Substitutions in a nanobody against a tetratricopeptide repeat protein

Target, a tetratricopeptide repeat protein from Oscillatoriophycideae, possibly a single domain: MAACNNAETLAPNDLNIKDSRGLVRALTGDNKGAIEDFQAFIQGTNNREAEERRQSWINDLENNQNPFTSEELDKLKKESESN

Starting binder, a 126-residue nanobody: QVQLVESGGGLVQPGGSLRLSCAASGSSFRVIGRGWYRQAPGKQRELVAHIYSNGFANYADSVKGRFTISRDNAKNTVYLQMNSLKPEDTAVYYCNELIYSIRGGYVGIYDNDGSWGQGTQVTVSS

Here is the predicted structure of the unmutated complex.
């Protein structure tokens, strides 16, 4: 976790770093840190669909709901394999 | 080196219940959760359930409503409560850690191949 925090300090422009750290933070119980990372992703993207998806994740985390179901994680895995 | 020890298996009649335990000596680097898997003779190992460090759990469709995964952080132990057991639940049940890696901005979640336990046999037979 400390390395992820240091990465934000050193490379603030990398949207993929924010996404990855946010996901790990959420799955390890750091909802506040996850929300901050997803908000930073939203600020840096021009993709409305990607923005809406991260906003949905933020809303779930703010309501103590898990946005990262096995279905959602499977979708993310398949998307990474397509790219 | 993390050691995982499964226990609680046995022979039970259909409709019965068993509770499996997975005790761990510590945690691997980048651990994000723990999971239960099973392997029946002649079949590939399949996911049964996993629980993330944040407490959220996911289940295979075949066990939803019958099995419950839970954790006791003080004992570093994860449990699988198995109710309404069926003959098709017969298998060796394994515990493992879930670990993450980050590549190109994507988080991969993987089994820790170095931490598979010996397994515990569950047999459901009349």
């Amino acid at each position: 976790m400390a390395a992820c925090n240091n990465a934000e300090t050193l490379a603030p422009n990398d949207l993929n770093i924010k996404d990855s750290r946010g996901l790990v933070r959420a799955l390890t119980g750091d909802n506040k840190g996850a929300i901050e990372d997803f908000q930073a992703f939203i600020q840096g993207t021009n993709n409305r669909e990607a923005e809406e998806r991260r906003q949905s994740w933020i809303n779930d985390l703010e309501n103590n709901q898990n946005p990262f179901t096995s279905e959602e994680l499977d979708k993310l895995k398949k998307e990474s394999e397509s790219n | 080196q993390v050691q995982l020890v499964e226990s609680g298996g046995g022979l039970v009649q259909p409709g019965g219940s068993l509770r499996l335990s997975c005790a761990a000596s510590g945690s691997s680097f980048r651990v994000i959760g723990r999971g239960w898997y099973r392997q029946a003779p002649g079949k590939q190992r399949e996911l049964v359930a996993h629980i993330y460090s944040n407490g959220f759990a996911n289940y295979a469709d075949s066990v939803k409503g019958r099995f419950t995964i839970s954790r006791d952080n003080a004992k570093n132990t994860v449990y699988l409560q198995m109710n309404s057991l069926k003959p098709e639940d017969t298998a060796v049940y394994y515990c493992n850690e879930l670990i993450y890696s980050i590549r190109g901005g994507y988080v991969g979640i993987y089994d820790n191949d170095g931490s598979w336990g010996q397994g515990t046999q569950v047999t459901v037979s009349s």

The site was largely helical. The binder's CDR1 and CDR2 met target Leu27, with CDR2 extending to the loop around Gln65 and Asn66, while CDR3 lay against target Ser20, Leu23, Val24, Leu73 and Ser80. Numbering is sequential along each chain, without an antibody scheme. Nothing was measured: all structures and binding effects were computational predictions. Each step made one substitution in the incumbent, the best design so far.

Step 1. p.Phe56Val, in CDR2, ranked worse than the starting design. The phenyl ring had rested against target Gln65 and Asn66. Valine may be too short to reach that loop, but the variant could not be placed reliably, leaving its contacts uncertain.

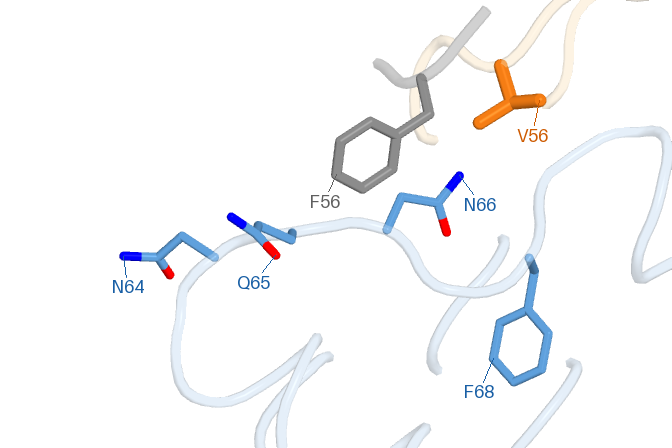
p.Phe56Val near target Gln65 and Asn66, with the old side chain gray, the new one orange and target residues blue. In every panel, a dashed line is a polar contact in that particular model; the text goes by what most predictions agree on, which may be fewer bonds.

Step 2. p.Ser53Gln, also in CDR2, left the ranking essentially unchanged. Serine and glutamine both lay against target Thr28, and the longer side chain found no additional partner. Serine stayed.

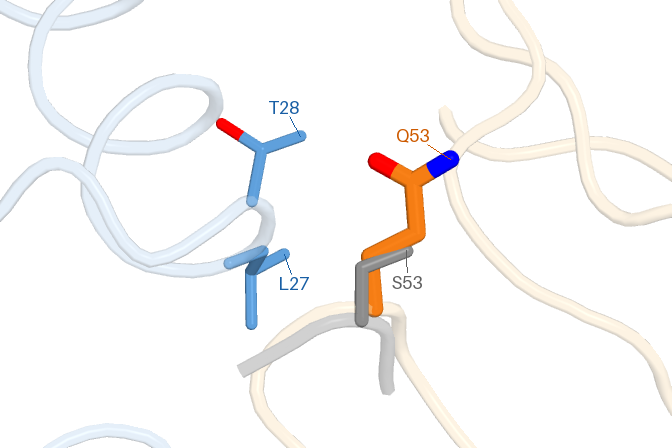
p.Ser53Gln with target Leu27 and Thr28.

Step 3. p.Asn54Gly was expected to enhance affinity greatly and became the incumbent. This CDR2 position gave up its hydrogen bond to the backbone of target Ala26 and its packing on Leu27, but kept the backbone-to-backbone bond with Leu27. Binder Phe56 gained contacts with target Leu61 and Pro67. Removing the side chain probably let the loop settle closer, which outweighed the lost bond.

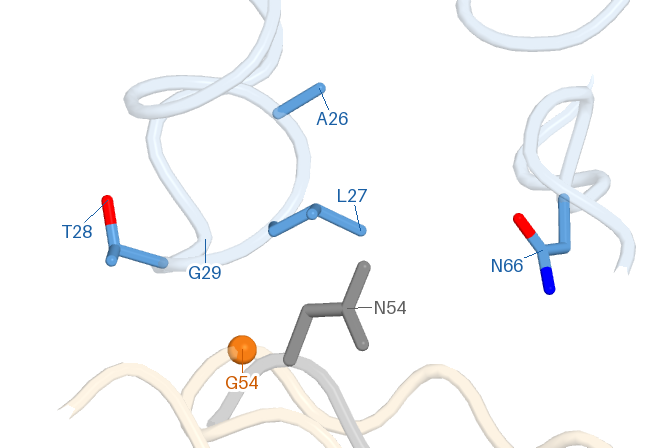
p.Asn54Gly with target Ala26, Leu27 and Thr28.

Step 4. p.Ile32Glu, in CDR1, ranked far worse. In the incumbent, isoleucine covered target Val24, Leu27 and Thr28, whereas glutamate held no lasting contact. Binder Tyr100 and Val107 also lost packing, and new CDR2 contacts did not compensate. A carboxylate, costly to strip of water, seems ill suited to this mostly nonpolar patch.

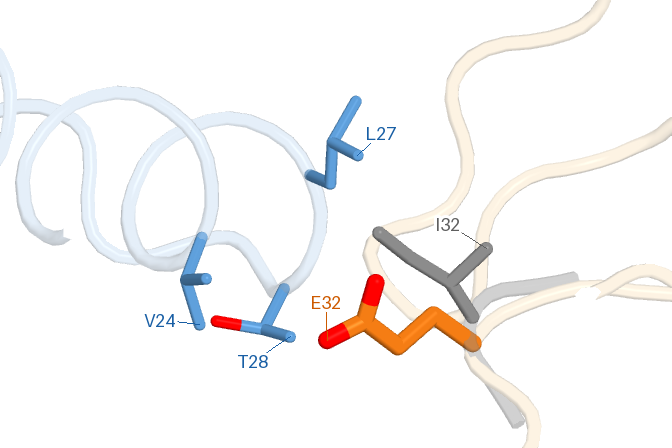
p.Ile32Glu with target Val24, Leu27 and Thr28.

Step 5. p.Phe56Trp was expected to reduce affinity. Tryptophan preserved phenylalanine's contacts with target Leu61, Gln65, Asn66 and Pro67 and added Ala26. The contacts alone did not explain the decline, though the larger ring may have fitted less comfortably.

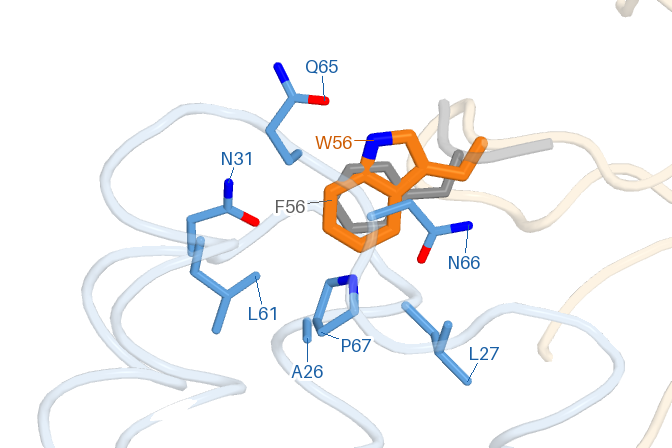
p.Phe56Trp with target Ala26, Leu61 and Gln65 to Pro67.

Step 6. With p.Phe56Gln, the design ranked far worse. Glutamine hydrogen-bonded to the backbone of target Ala26 and still touched Asn66, but let go of Leu61, Gln65 and Pro67; binder Ile32 also lost target Thr28. Taken with valine and tryptophan, this suggested that the site favors a nonpolar ring of phenylalanine's size.

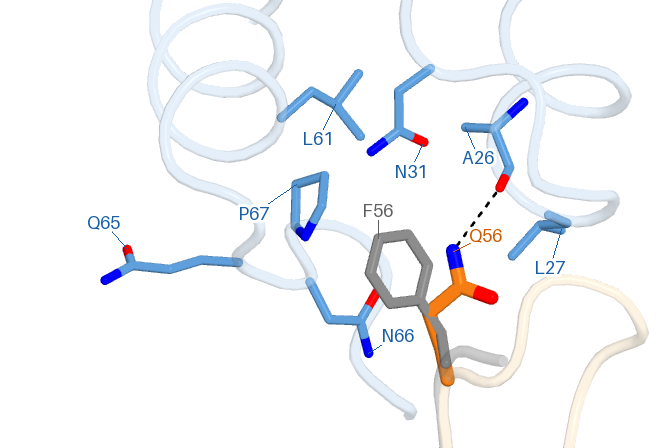
p.Phe56Gln with target Ala26, Leu61 and Gln65 to Pro67.

Step 7. p.Tyr52Phe, in CDR2, ranked better and joined Gly54 in the incumbent. Tyrosine had touched only target Leu27 in the preceding incumbent, while phenylalanine reached both Leu27 and Leu73. Dropping the polar hydroxyl plausibly helped the ring nestle against the two leucines.

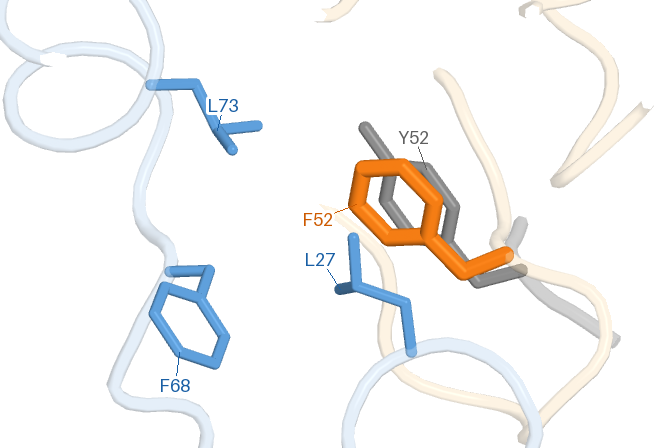
p.Tyr52Phe with target Leu27, Phe68 and Leu73.

Step 8. p.Tyr106Arg, in CDR3, made no appreciable difference to predicted affinity and was not retained. Tyrosine's packing on target Glu79, Ser80 and Asn83 gave way to a backbone hydrogen bond with Ser80, and the new positive charge sat near target Arg54. Binder Arg103 gained a salt bridge with target Glu81, so gains and losses may have cancelled.

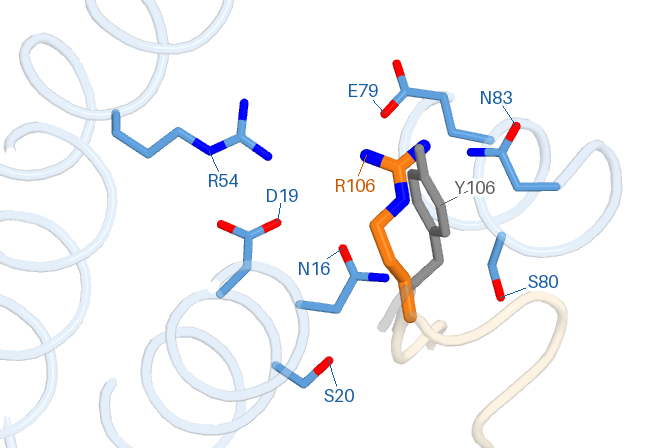
p.Tyr106Arg with target Arg54, Glu79, Ser80 and Asn83.

Step 9. p.Ile109Trp, in CDR3, was expected to reduce affinity sharply. Isoleucine had only grazed target Leu27, Leu73 and Lys77, and tryptophan pressed against Leu23, Leu27, Leu73 and Leu76. However, binder Ile32 lost target Leu27, and binder Tyr106 lost target Glu79. The bulky ring apparently made its contacts at the expense of existing ones.

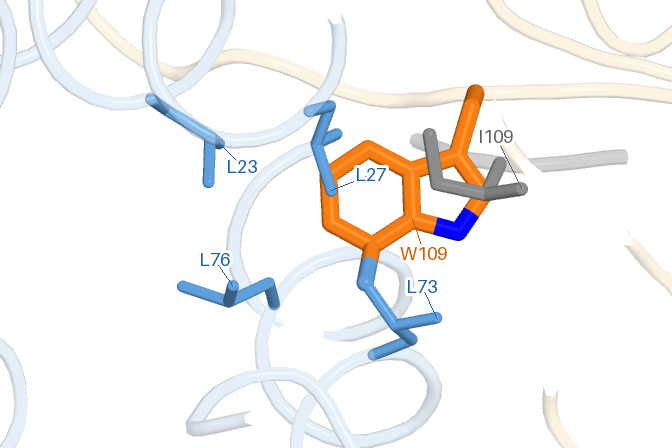
p.Ile109Trp with target Leu23, Leu27, Leu73 and Leu76.

Step 10. p.Gly54Tyr ranked far worse. Tyrosine lay on target Thr28 and Gly29 and hydrogen-bonded to the Thr28 backbone, but glycine's backbone bond with Leu27 disappeared. Binder Phe56 lost target Leu61 and Pro67, the very contacts gained in step 3. Like asparagine, tyrosine probably held CDR2 away from its best position.

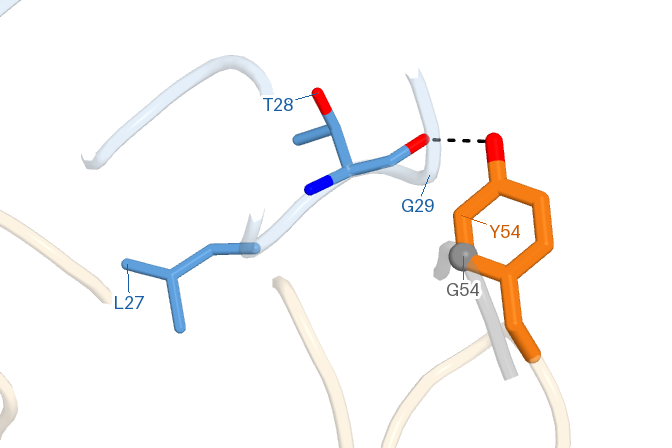
p.Gly54Tyr with target Leu27, Thr28 and Gly29.

Step 11. p.Asp113Glu ranked level with the incumbent, which was kept. Neither acid made steady contact with the target from this CDR3 position, so lengthening the side chain had little to act on.

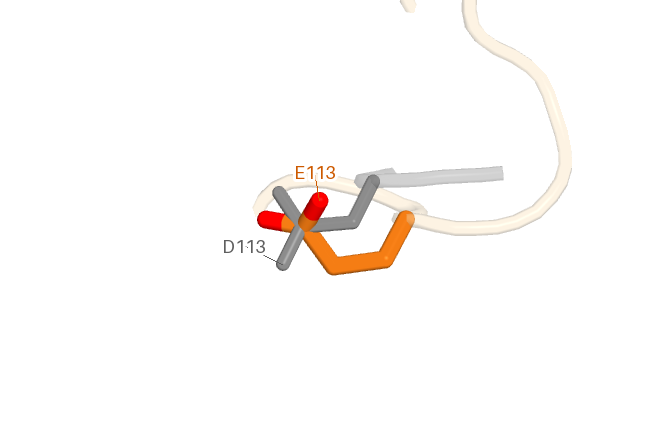
p.Asp113Glu, with no target residue near enough to be drawn.

Step 12. p.Tyr100Arg, in CDR3, was expected to reduce affinity. Both residues touched target Val24, but a flexible, charged chain is probably a poorer cover for valine than an aromatic ring. Elsewhere, binder Tyr106 exchanged target Glu79 for Asn16, and binder Val107 gained a backbone hydrogen bond to target Ser20.

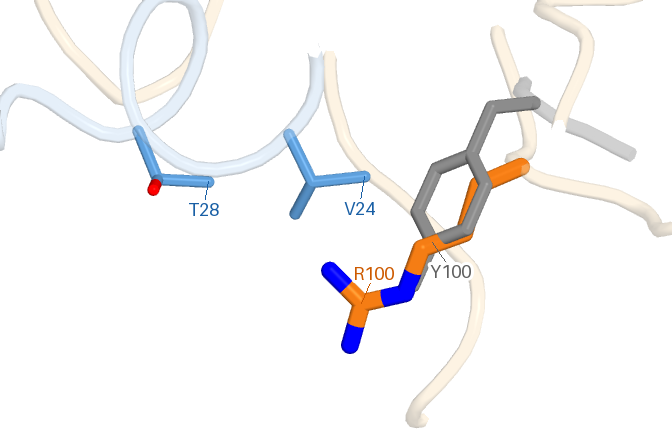
p.Tyr100Arg with target Val24 and Thr28.

Step 13. p.Ile109Tyr ranked far worse. Tyrosine replaced isoleucine's light contacts with packing on target Leu73. As with tryptophan, binder Ile32 lost target Leu27 and binder Tyr106 lost target Glu79, strengthening the inference that a large ring here crowds the interface.

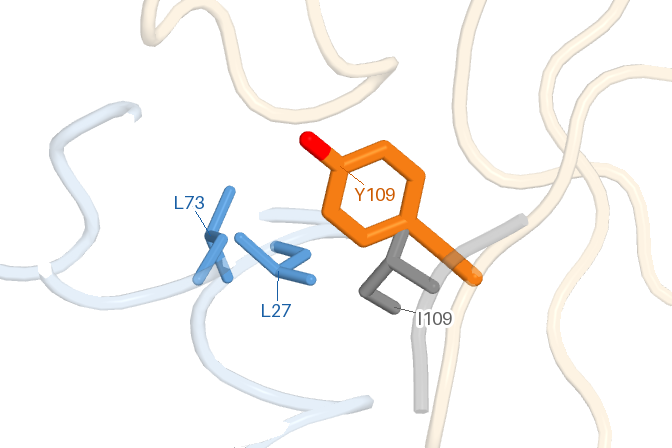
p.Ile109Tyr with target Leu27 and Leu73.

Step 14. For p.Tyr110Leu, in CDR3, the ranking was worse. Tyrosine had leaned on target Lys77, while leucine found no stable partner, and binder Tyr106 lost target Glu79. The ring may have helped support the loop's shape as well as touching the lysine.

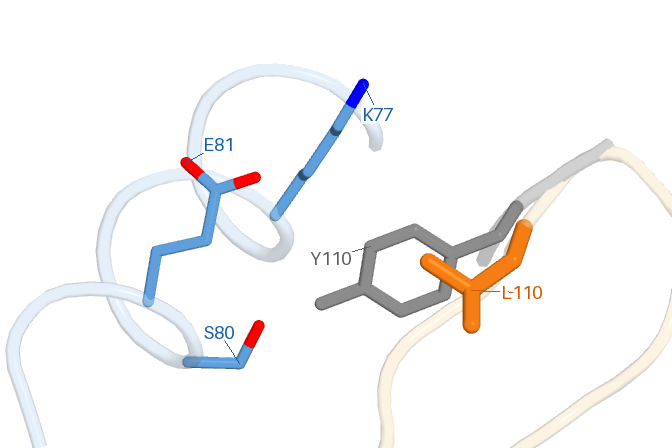
p.Tyr110Leu with target Lys77, Ser80 and Glu81.

Step 15. p.Phe52Val was expected to reduce affinity substantially. Valine kept target Leu27 but lost Leu73, and binder Ile32 slipped off target Thr28. Being nonpolar was evidently not enough; the side chain probably also needed the reach to span both leucines.

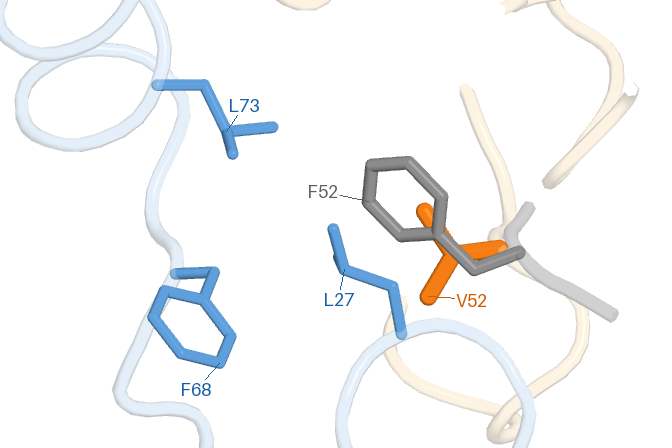
p.Phe52Val with target Leu27, Phe68 and Leu73.

Step 16. p.Gly104Pro, in CDR3, ranked about the same and was not carried forward. Glycine had just brushed target Asn16, whereas proline packed against Asn16 and Ile17, and neighboring binder residues formed backbone hydrogen bonds to target Asn16 and Ser20. Binder Tyr106 and Tyr110 meanwhile lost contacts with target Glu79, Asn83 and Lys77. The loop seemed to trade one foothold for another.

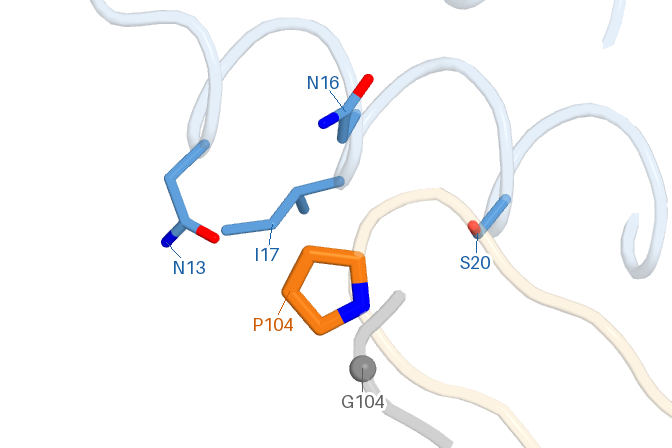
p.Gly104Pro with target Asn16, Ile17 and Ser20, the old binder overlaid on the new pose.

Step 17. p.Phe52Trp ranked far worse, although tryptophan touched target Leu27 and Leu73 just as phenylalanine had. Binder Ser53 and Tyr106 gained hydrogen bonds, but binder Phe56, Tyr106 and Tyr110 lost target Pro67, Glu79 and Lys77, respectively. The larger ring may have shifted the whole pose, suggesting an upper size limit here too.

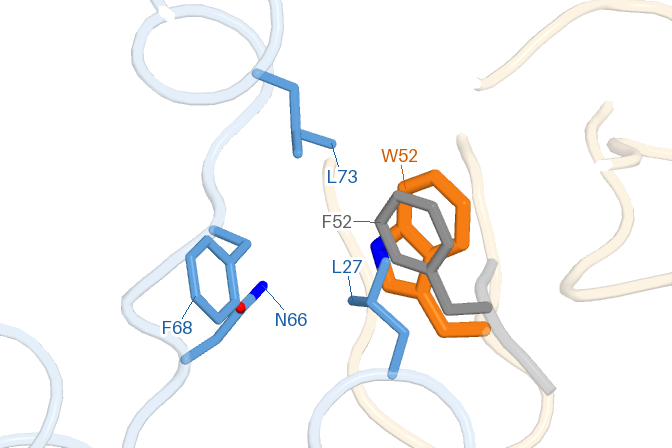
p.Phe52Trp with target Leu27, Asn66, Phe68 and Leu73.

Step 18. p.Gly108Asp, in CDR3, was expected to enhance affinity and became the incumbent. Glycine had barely reached target Lys77 and Ser80, while aspartate hydrogen-bonded to Ser80. Binder Arg103 also bonded to that serine's side chain and backbone, and binder Tyr106 to target Asn83. This polar network probably outweighed the loss of binder Tyr110's contact with target Lys77.

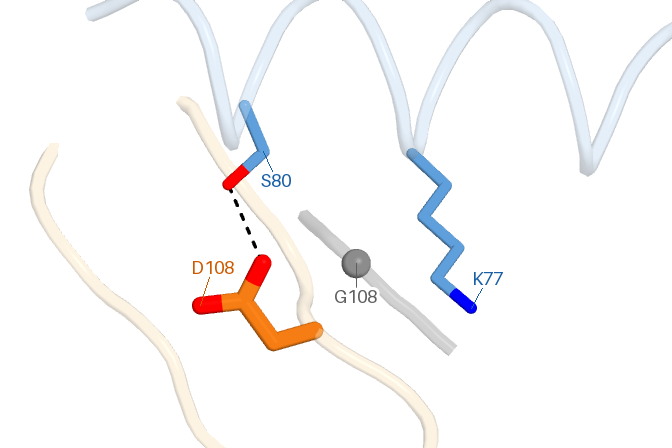
p.Gly108Asp with target Lys77 and Ser80.

The best design overall was p.Tyr52Phe/p.Asn54Gly/p.Gly108Asp. It ranked far better than the start, and its interface was predicted with confidence.

Final binder: QVQLVESGGGLVQPGGSLRLSCAASGSSFRVIGRGWYRQAPGKQRELVAHIFSGGFANYADSVKGRFTISRDNAKNTVYLQMNSLKPEDTAVYYCNELIYSIRGGYVDIYDNDGSWGQGTQVTVSS

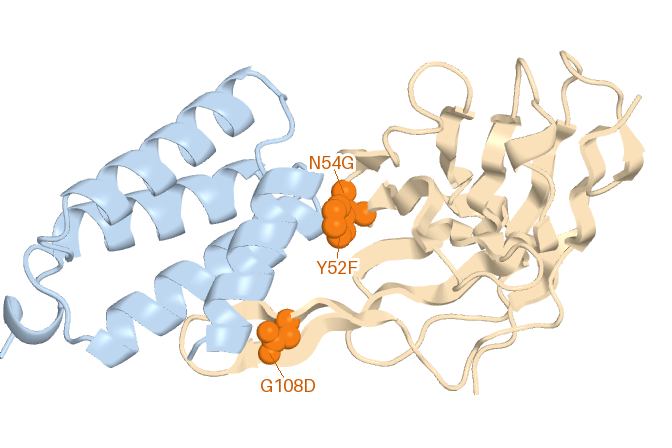
The final complex, with the target pale blue, the binder pale orange and side chains that differ from the start as orange spheres.

The predictions favored a closely fitted nonpolar core around target Val24, Leu27 and Leu73, carried by binder Ile32, Phe52 and Tyr100. Binder Ile102 and Val107 added packing around target Ser20, though neither was varied. In CDR2, they favored glycine at 54, with its backbone bonded to target Leu27, and phenylalanine at 56, against target Leu61 and the Gln65 to Pro67 loop. Near target Ser80 and Asn83, they favored hydrogen-bonding side chains, supplied by binder Asp108, Arg103 and Tyr106. Tyrosine was preferred to leucine at binder position 110, while 53, 104, 106 and 113 each tolerated the one substitution tried.

The changes to avoid in the binder, by these predictions, were charge at 32 or 100, a side chain at 54, large rings at 109, and replacement of either phenylalanine with something smaller, bulkier or more polar. Added contacts were a poor guide on their own, since several substitutions that made new ones disturbed the packing of other residues and ranked worse.